A minibinder against a Thermaceae helix-turn-helix protein

The target is a helix-turn-helix domain-containing protein from Thermaceae, and the sequence used here may be a single domain of it. The site combines helical surfaces with neighboring loops and mixes nonpolar side chains with polar and charged ones. All structures here are computed, and every change in binding reflects how a structure prediction model rates that variant's interface, not a measurement.

Target sequence: MGNFRYIELSQEEDEQLRAIEQSPHMNKKVRLRSQMIRLSNQRWEMSRIAGYVGCHVRTVGAALNAWVSRKFEGLADRPQKGNRRKLHAEALQFMRDKLAEDRCWN

Starting binder, 89 residues: HVDRSSPVYAAARELLAIGEKALAAANNPGVSRAEKARLHNKGMGAIVRFIVKALDRGLSEADAREYIADMPEEIRERTLSMFRKLSAQ

Structure prediction before any mutation:
């Protein structure tokens, strides 16, 4: 069992991500990332999210890690090509540190 | 050119109020790290709400810039950077 469980969103955060998800002029990747985050808040496991949206599980993991790290700024983040392993490792370390500090991550 | 009756203008005014609180907290050593992060997140949320409203009304980046022209540089630059990254251009 890893250190990561599920995203928890406040009601305000969920409403904002829903508005982004539904905006037709918003970047498609940003809308998909918003959807992934909201599905994790609904207790969907990363593999289920990946299957539903039609992407690799690592893409879901990157979106969730970016939200944990930067919240709304993370929606715009694009991992550098060739650095996916480093990004995943840094995100896992960040989540481990958050679990040590913050009870709301289980 | 700014339409003061528009929901875009209302969102810009909310962004200014929230963003100024986030900046004040960021510059105040007496504010906890957790409270700084909370206010930063509220500021980013206000930026996103402004951008959603602007894009729904078909505003360009140049149009959106006019709605925030009176704001501190830190707020303006962060907002326009996010506008470019979030839009479908």
């Amino acid at each position: 069992m890893g250190n990561f469980r599920y995203i928890e969103l406040s009601q305000e955060e969920d409403e904002q991500l829903r508005a982004i998800e539904q905006s037709p002029h918003m970047n498609k990747k940003v809308r998909l990332r918003s959807q992934m985050i909201r599905l994790s808040n609904q207790r969907w496991e990363m593999s289920r999210i990946a299957g539903y949206v039609g992407c690799h599980v690592r893409t879901v993991g990157a979106a969730l890690n970016a939200w944990v790290s930067r919240k709304f700024e993370g929606l715009a983040d694009r991992p550098q090509k060739g650095n996916r392993r480093k990004l995943h490792a840094e995100a896992l370390q960040f989540m481990r540190d958050k679990l040590a500090e913050d009870r709301c991550w289980n | 050119h700014v339409d003061r009756s528009s929901p875009v203008y209302a969102a810009a005014r909310e962004l200014l109020a929230i963003g100024e609180k986030a900046l004040a907290a960021a510059n105040n050593p007496g504010v906890s790290r957790a409270e700084k992060a909370r206010l930063h997140n509220k500021g980013m949320g206000a930026i996103v709400r402004f951008i959603v409203k602007a894009l729904d009304r078909g505003l360009s980046e140049a149009d959106a810039r006019e709605y925030i022209a009176d704001m501190p540089e830190e707020i303006r630059e962060r907002t326009l950077s996010m506008f470019r990254k979030l839009s479908a251009q």

The starting binder meets the target mainly through its second and fourth helices. On helix 2, Met44 and Val48 lie against target Phe72, Arg49 forms a salt bridge with target Glu12, and Leu55 touches target His25 and Met26. On helix 4, Leu86 rests against target Met26 and Val30, and Arg78 pairs with target Glu73. Each candidate carries changes to the binder and is compared with the working design, the best so far.

The first candidate, p.Gly43Tyr/p.Glu73Pro, has stronger predicted binding and becomes the working design. Neither position, in binder helices 2 and 4 respectively, keeps steady contact with the target before or after. Nearby, the backbone of binder Gly45 gains a hydrogen bond to target Gln16, while binder Asn41 loses one to target Glu13, and binder Met44 and Leu86 part from target Phe72 and Met26 respectively. The effect may be indirect, since the contacts do not explain it.

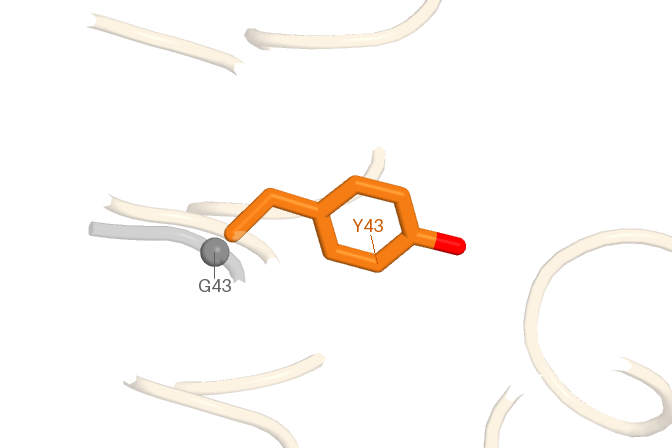
The binder's p.Gly43Tyr change, with no target residue close enough to draw; close-ups show old side chains in gray, new ones in orange and target residues in blue. The close-ups each come from a single predicted structure, whose polar contacts are dashed; some don't hold up in repeat predictions, and the text doesn't count them.

With p.Met44Phe/p.Gly45Leu/p.Asp63Glu, predicted affinity increases, and all three changes are carried forward. Gly45 offered only its backbone hydrogen bond, whereas leucine lies against target Glu12, Gln16 and Phe72. Phe44 rests on target Glu73 as methionine did, and position 63, in helix 3, stays clear of the interface. Burying an aromatic ring and the carbon stems of polar residues plausibly outweighs the loss of the salt bridge from binder Arg78, although no change is tested alone.

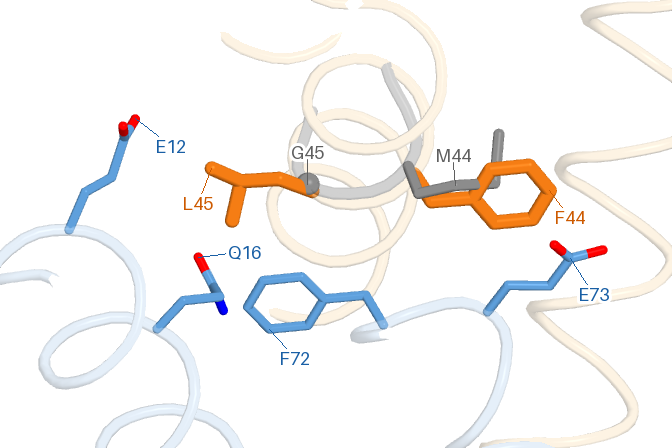
The changes p.Gly45Leu and p.Met44Phe beside target Glu12, Gln16, Phe72 and Glu73.

The candidate p.Arg49Asn/p.Met82Arg brings a large predicted loss and is set aside. No reliable bound arrangement emerges, so only the old contacts can guide interpretation. Asparagine is short and neutral and cannot reproduce the salt bridge from Arg49 to target Glu12. On helix 4, arginine puts a charge where Met82 touched the methyl group of target Ala76. Either could be responsible.

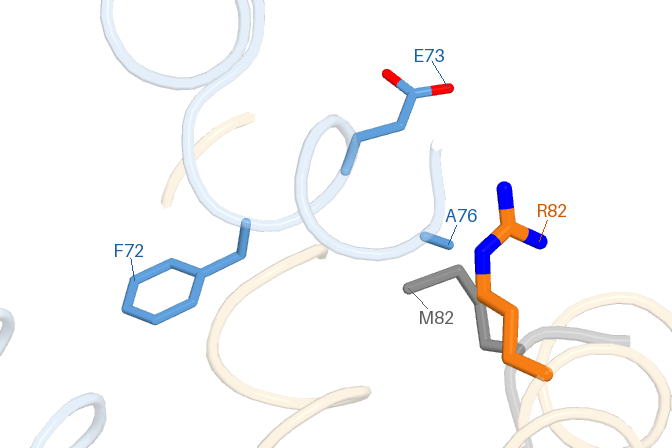
The change p.Met82Arg overlaid on the working design's pose, near target Phe72, Glu73 and Ala76.

Predicted binding is about the same with p.Leu86Tyr/p.Ala88Phe, and the working design stays. Leu86 sat among target Val30, Leu75 and Ala76. Tyrosine leaves Ala76, reaches target Ile20 and Met26, hydrogen-bonds to the backbone of target Phe72 and keeps the backbone bond to target Asn27. In the binder's terminal loop, Phe88 trades alanine's contacts with target His25 for a backbone bond to Asn27 and contact with the target's Arg78. The hollow around position 86 appears to accept a larger side chain, but the pair yields no net gain.

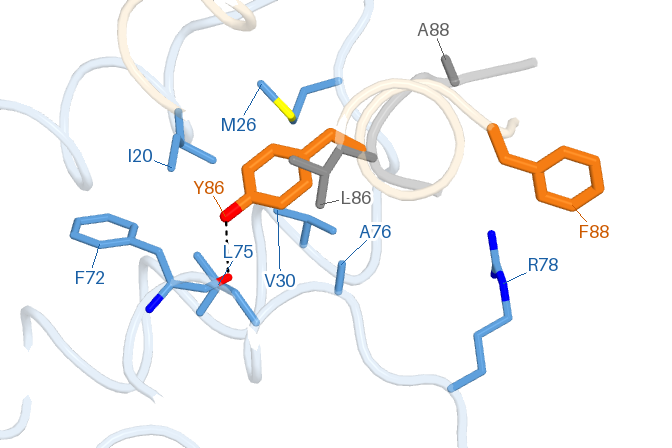
The changes p.Leu86Tyr and p.Ala88Phe with target Ile20, Met26, Val30, Phe72, Leu75, Ala76 and Arg78.

For p.Asn28Ser/p.Val48Ile, predicted affinity decreases, and neither change is kept. Binder position 28 lies in a loop with no lasting target contact. Ile48 touches the same target residues as valine, namely Gln16, Ile20 and Phe72, while binder Met82 loses contact with target Ala76. The extra carbon may crowd a snug fit, though the contacts do not establish this.

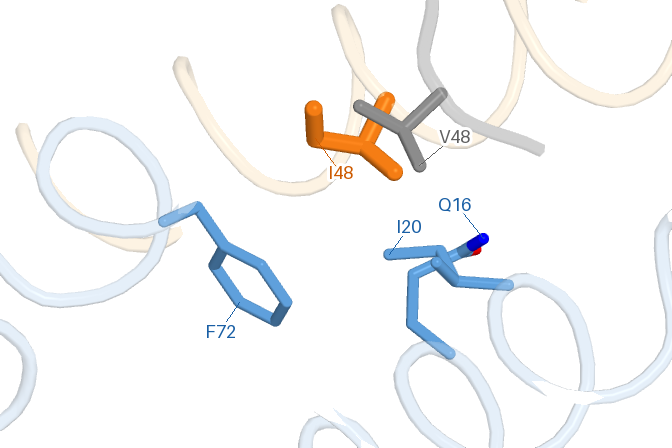
The change p.Val48Ile beside target Gln16, Ile20 and Phe72.

Restoring two starting residues in p.Phe44Met/p.Leu45Gly weakens predicted binding, so the working design stands. Met44 touches target Phe72 as well as Glu73, and the salt bridge from binder Arg78 returns, but Gly45 replaces leucine's broad packing with the backbone bond to target Gln16. Because binder Glu63 remains, this comparison ties the benefit to the Phe44 and Leu45 pair. The contacts point to leucine as the likelier contributor.

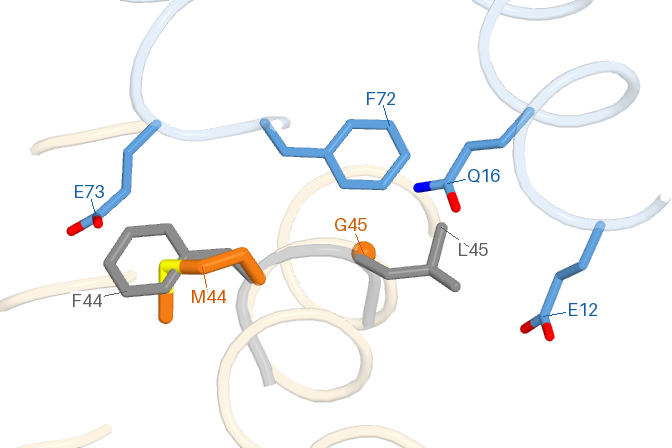
The changes p.Leu45Gly and p.Phe44Met beside target Glu12, Gln16, Phe72 and Glu73.

Predicted binding is far weaker for p.Val52Ile/p.Leu86Val, which is dropped. The model cannot place this binder with confidence. Val52, on helix 2, touched target Met26, and isoleucine adds bulk there. Valine at 86 is shorter than leucine and branches near the backbone, so it may fall short of target Val30, Leu75 and Ala76.

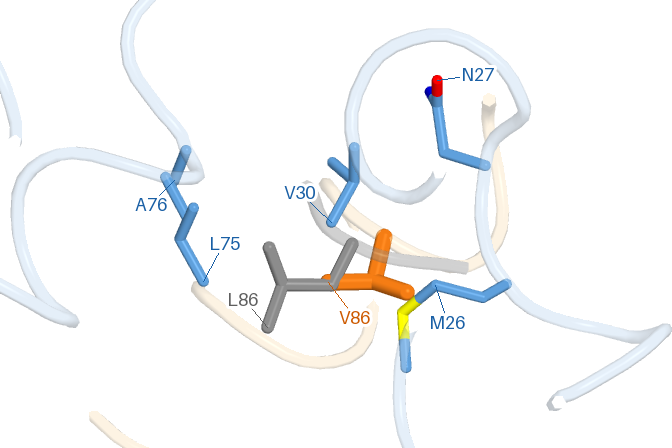
The change p.Leu86Val overlaid on the working design's pose, with target Met26, Asn27, Val30, Leu75 and Ala76.

The combination p.Leu45Thr/p.Arg49Tyr/p.Lys85Pro sharply lowers predicted affinity and is not retained. With no dependable complex to inspect, each change is suspect. Threonine offers less nonpolar surface to target Phe72, and tyrosine lacks the charge that paired with target Glu12. Proline replaces a lysine that leaned on target Ala76 and could distort the end of helix 4.

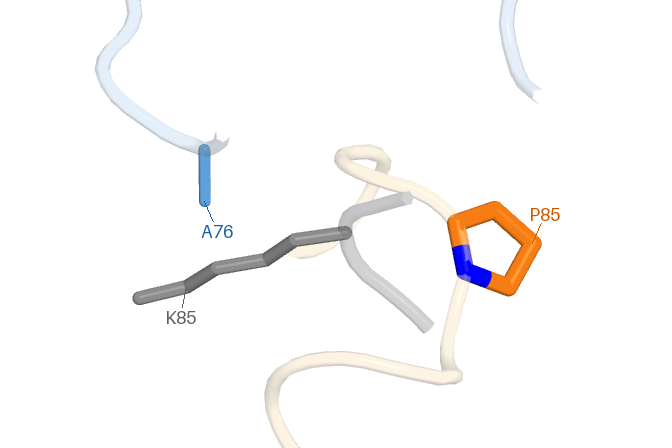
The change p.Lys85Pro overlaid on the working design's pose, beside target Ala76.

The candidate p.Asn41Gln/p.Arg49Gln gives a predicted loss and is also left behind. On helix 2, Gln41 touches target Lys71 just as asparagine did. Gln49 lies against target Gln16 but makes no salt bridge to Glu12. That missing charge pair is the clearest difference and the probable cause, although the binder can still dock without it.

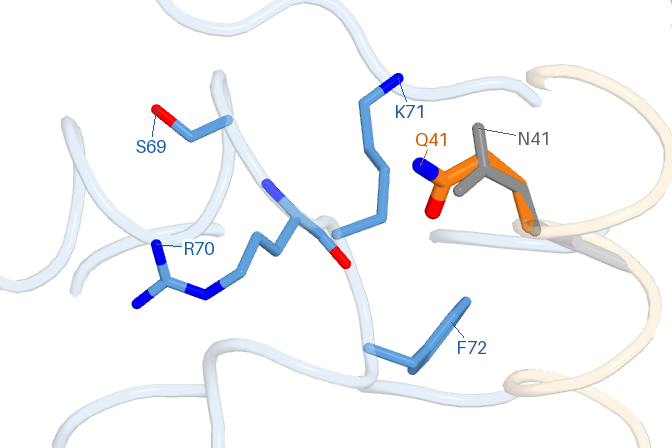
The change p.Asn41Gln near target Ser69, Arg70, Lys71 and Phe72.

With p.Phe44Trp/p.Leu86Ser, predicted affinity falls steeply, and the working design is unchanged. The binder's placement becomes uncertain. Tryptophan may be too bulky where phenylalanine met target Glu73, while small, polar serine is a poor match for the nonpolar target residues that surrounded Leu86.

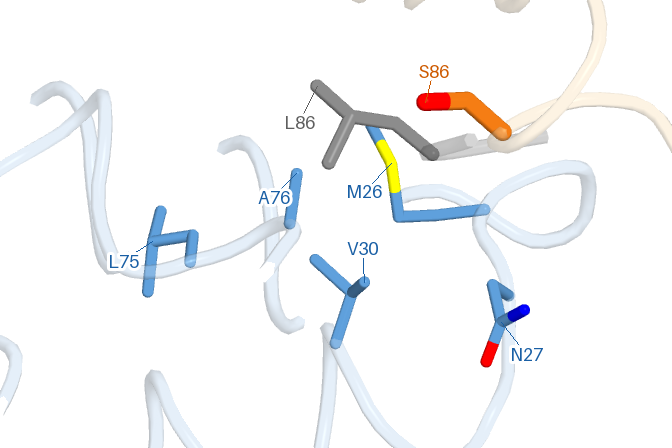
The change p.Leu86Ser overlaid on the working design's pose, with target Met26, Asn27, Val30, Leu75 and Ala76.

The helix 2 changes p.Leu45Gln/p.Val48Ala/p.Leu55Phe make predicted binding much weaker and are discarded. No convincing docking is found. Glutamine and alanine would both reduce the nonpolar cover over target Phe72, and alanine may also fail to reach target Ile20. Phenylalanine adds a rigid ring where Leu55 approached the loop carrying target His25. The separate effects cannot be resolved.

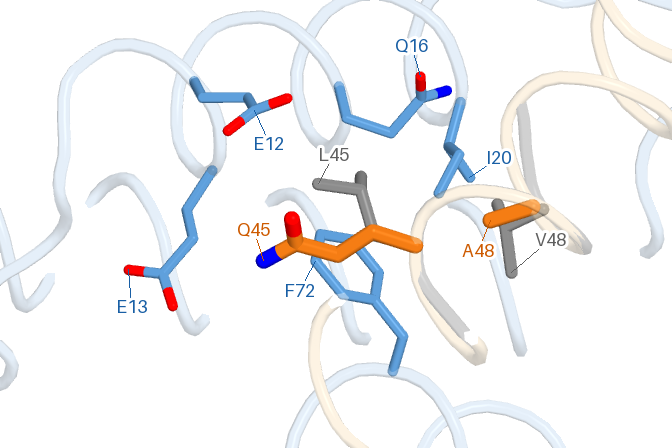
The changes p.Val48Ala and p.Leu45Gln overlaid on the working design's pose, with target Glu12, Glu13, Gln16, Ile20 and Phe72.

The candidate p.Glu20Lys/p.Arg57Asn yields a predicted gain and becomes the working design. These binder positions, in helices 1 and 2, make no steady target contact with either the old or the new residues. The only contact to shift is that of binder Leu55 with target Met26, which disappears. An effect on the binder's own fold or charge distribution is possible, but the interface offers no explanation.

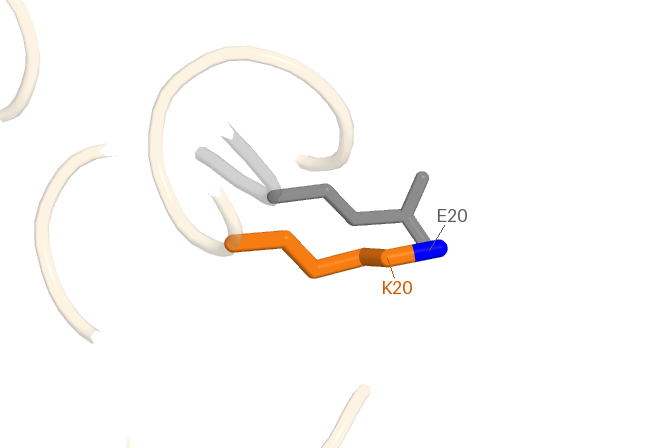
The binder's p.Glu20Lys change, with no target residue near enough to be drawn.

Predicted affinity holds about level with p.Arg78Thr/p.Ala88Met, which is not adopted. Binder Arg78 by now only grazes target Glu73, so losing that contact with threonine probably costs little. Met88 gives up alanine's packing and backbone bond with target His25 and bonds through its backbone to target Asn27 instead. The binder's tail seems able to hold this loop in more than one way.

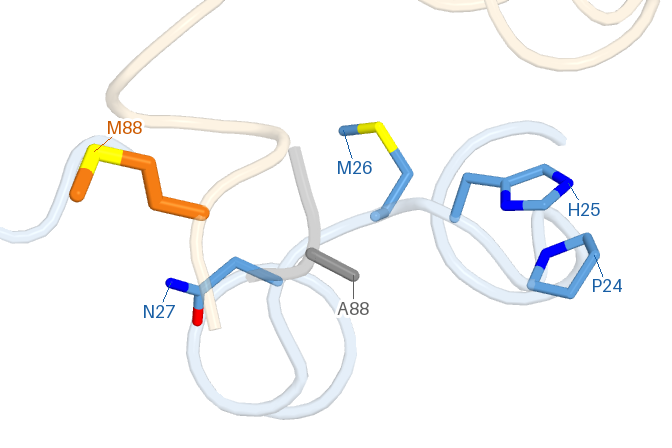
The change p.Ala88Met beside target Pro24, His25, Met26 and Asn27.

For p.Asp56His/p.Ser87Trp, predicted binding is much weaker, and both changes are rejected. Asp56, on helix 2, accepted a hydrogen bond from target Ser23, whereas histidine makes no stable contact. Ser87 only brushed the target loop, and tryptophan now presses on its His25. Binder Met82 and Leu86 both leave target Ala76, although binder Arg78 regains its salt bridge. The lost hydrogen bond and a shift of helix 4 may each contribute.

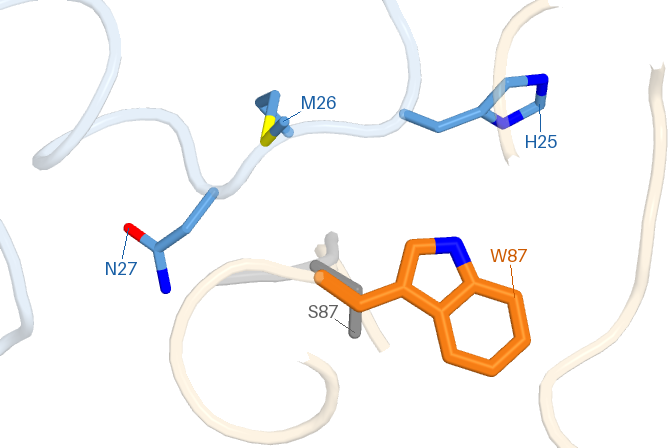
The change p.Ser87Trp beside target His25, Met26 and Asn27.

A large predicted loss follows p.Arg49Glu/p.Leu86Ala/p.Ala88His, and the working design remains. No trustworthy bound structure is obtained. Glutamate at 49 would face target Glu12 with a like charge, and alanine at 86 would leave the hollow by target Val30 and Leu75 largely empty. Histidine replaces the alanine next to target His25, but seems the lesser suspect, since earlier candidates tolerate large residues there.

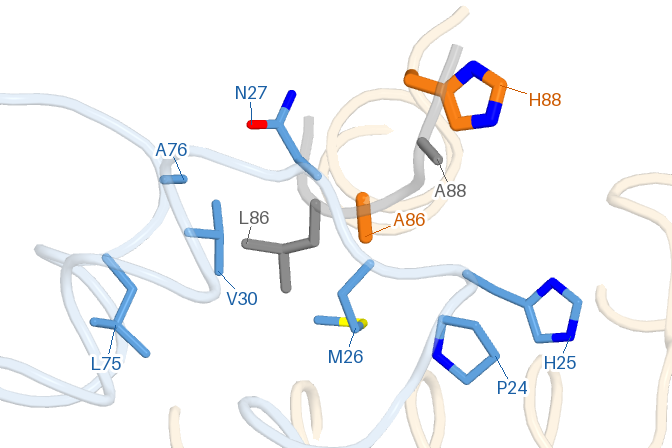
The changes p.Leu86Ala and p.Ala88His overlaid on the working design's pose, with target Pro24, His25, Met26, Asn27, Val30, Leu75 and Ala76.

Predicted affinity decreases with p.Phe44Met/p.Val48Ile/p.Asp56Glu, so none is carried forward. Met44 and Ile48 keep their predecessors' partners, but the longer Glu56 loses the hydrogen bond to target Ser23 and only skims His25. Binder His40 also loses its hydrogen bond to target Glu73, and binder Asn41 leaves target Lys71. Aspartate's shorter reach may suit Ser23 better, though the other changes could share the cost.

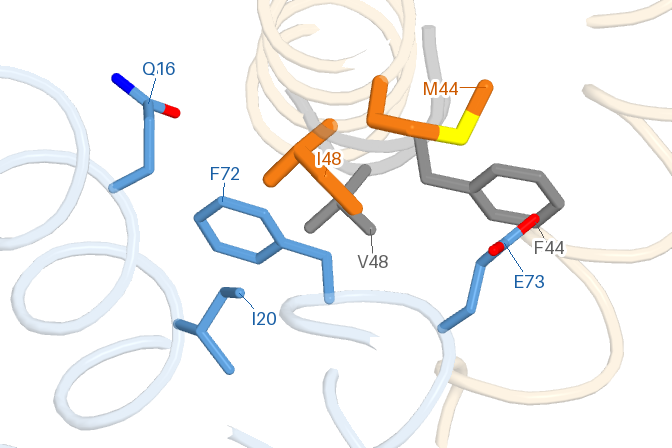
The changes p.Val48Ile and p.Phe44Met beside target Gln16, Ile20, Phe72 and Glu73.

With p.Leu45Gly/p.Val48Ile/p.Met82Phe, predicted binding is far weaker, and the candidate is set aside. Gly45 exchanges packing against target Glu12 and Phe72 for a backbone bond to Gln16, a residue that Ile48 does not touch here. Phe82 reaches target Glu73 as well as Ala76, but binder Val52 and Leu86 lose target Met26 and Val30 respectively, and binder Ala88 loses its backbone bond to target His25. This spread suggests that the whole binder sits less snugly.

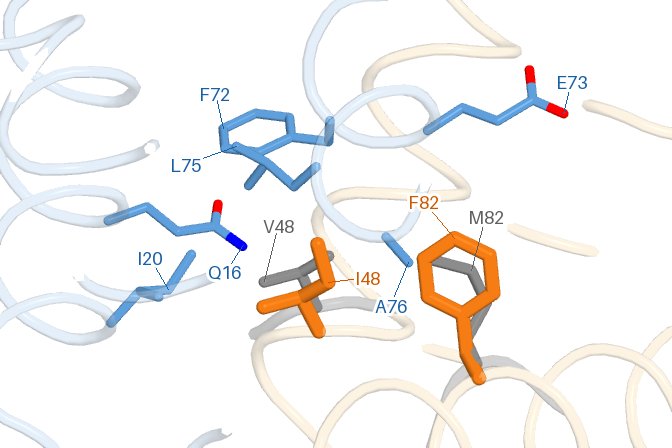
The changes p.Val48Ile and p.Met82Phe with target Gln16, Ile20, Phe72, Glu73, Leu75 and Ala76.

The best design overall carries p.Glu20Lys/p.Gly43Tyr/p.Met44Phe/p.Gly45Leu/p.Arg57Asn/p.Asp63Glu/p.Glu73Pro. Its predicted binding is far stronger than that of the starting binder, and its interface is modelled with confidence.

Final sequence: HVDRSSPVYAAARELLAIGKKALAAANNPGVSRAEKARLHNKYFLAIVRFIVKALDNGLSEAEAREYIADMPPEIRERTLSMFRKLSAQ

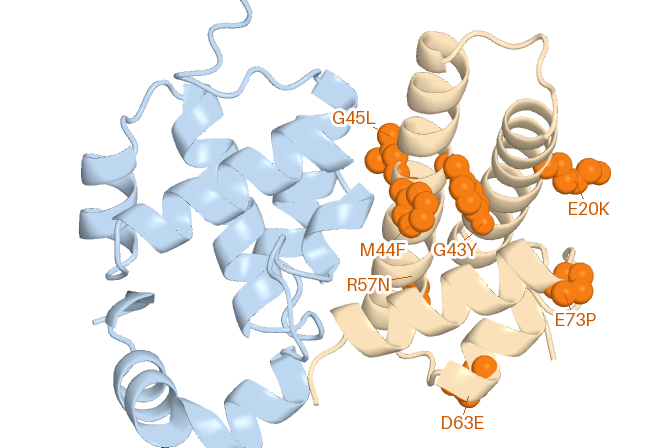
The whole final complex, with the target in pale blue, the binder in pale orange and the side chains that differ from the start as orange spheres.

Against this target, the predictions favor two nonpolar anchors with polar contacts around them. On binder helix 2, Leu45 and Val48 cover target Phe72, with Val48 also reaching Ile20 and Phe44 lying alongside on target Glu73. On helix 4, position 86 calls for a large, mostly nonpolar side chain among target Met26, Val30 and Leu75, with leucine retained and tyrosine apparently tolerated. At the margins, the favored residues are a positively charged Arg49 opposite target Glu12 and a short Asp56 beside target Ser23, while the binder's terminal backbone bonds to the target loop at His25 and Asn27.

The predictions disfavor small or polar residues at 45, small ones at 86, isoleucine at 48, loss of the charge at 49 and replacement of Asp56. Binder positions 78 and 88 look more forgiving. Because every candidate combines changes, these preferences are inferred from recurring patterns, and some predicted gains arise from positions that make no steady contact with the target.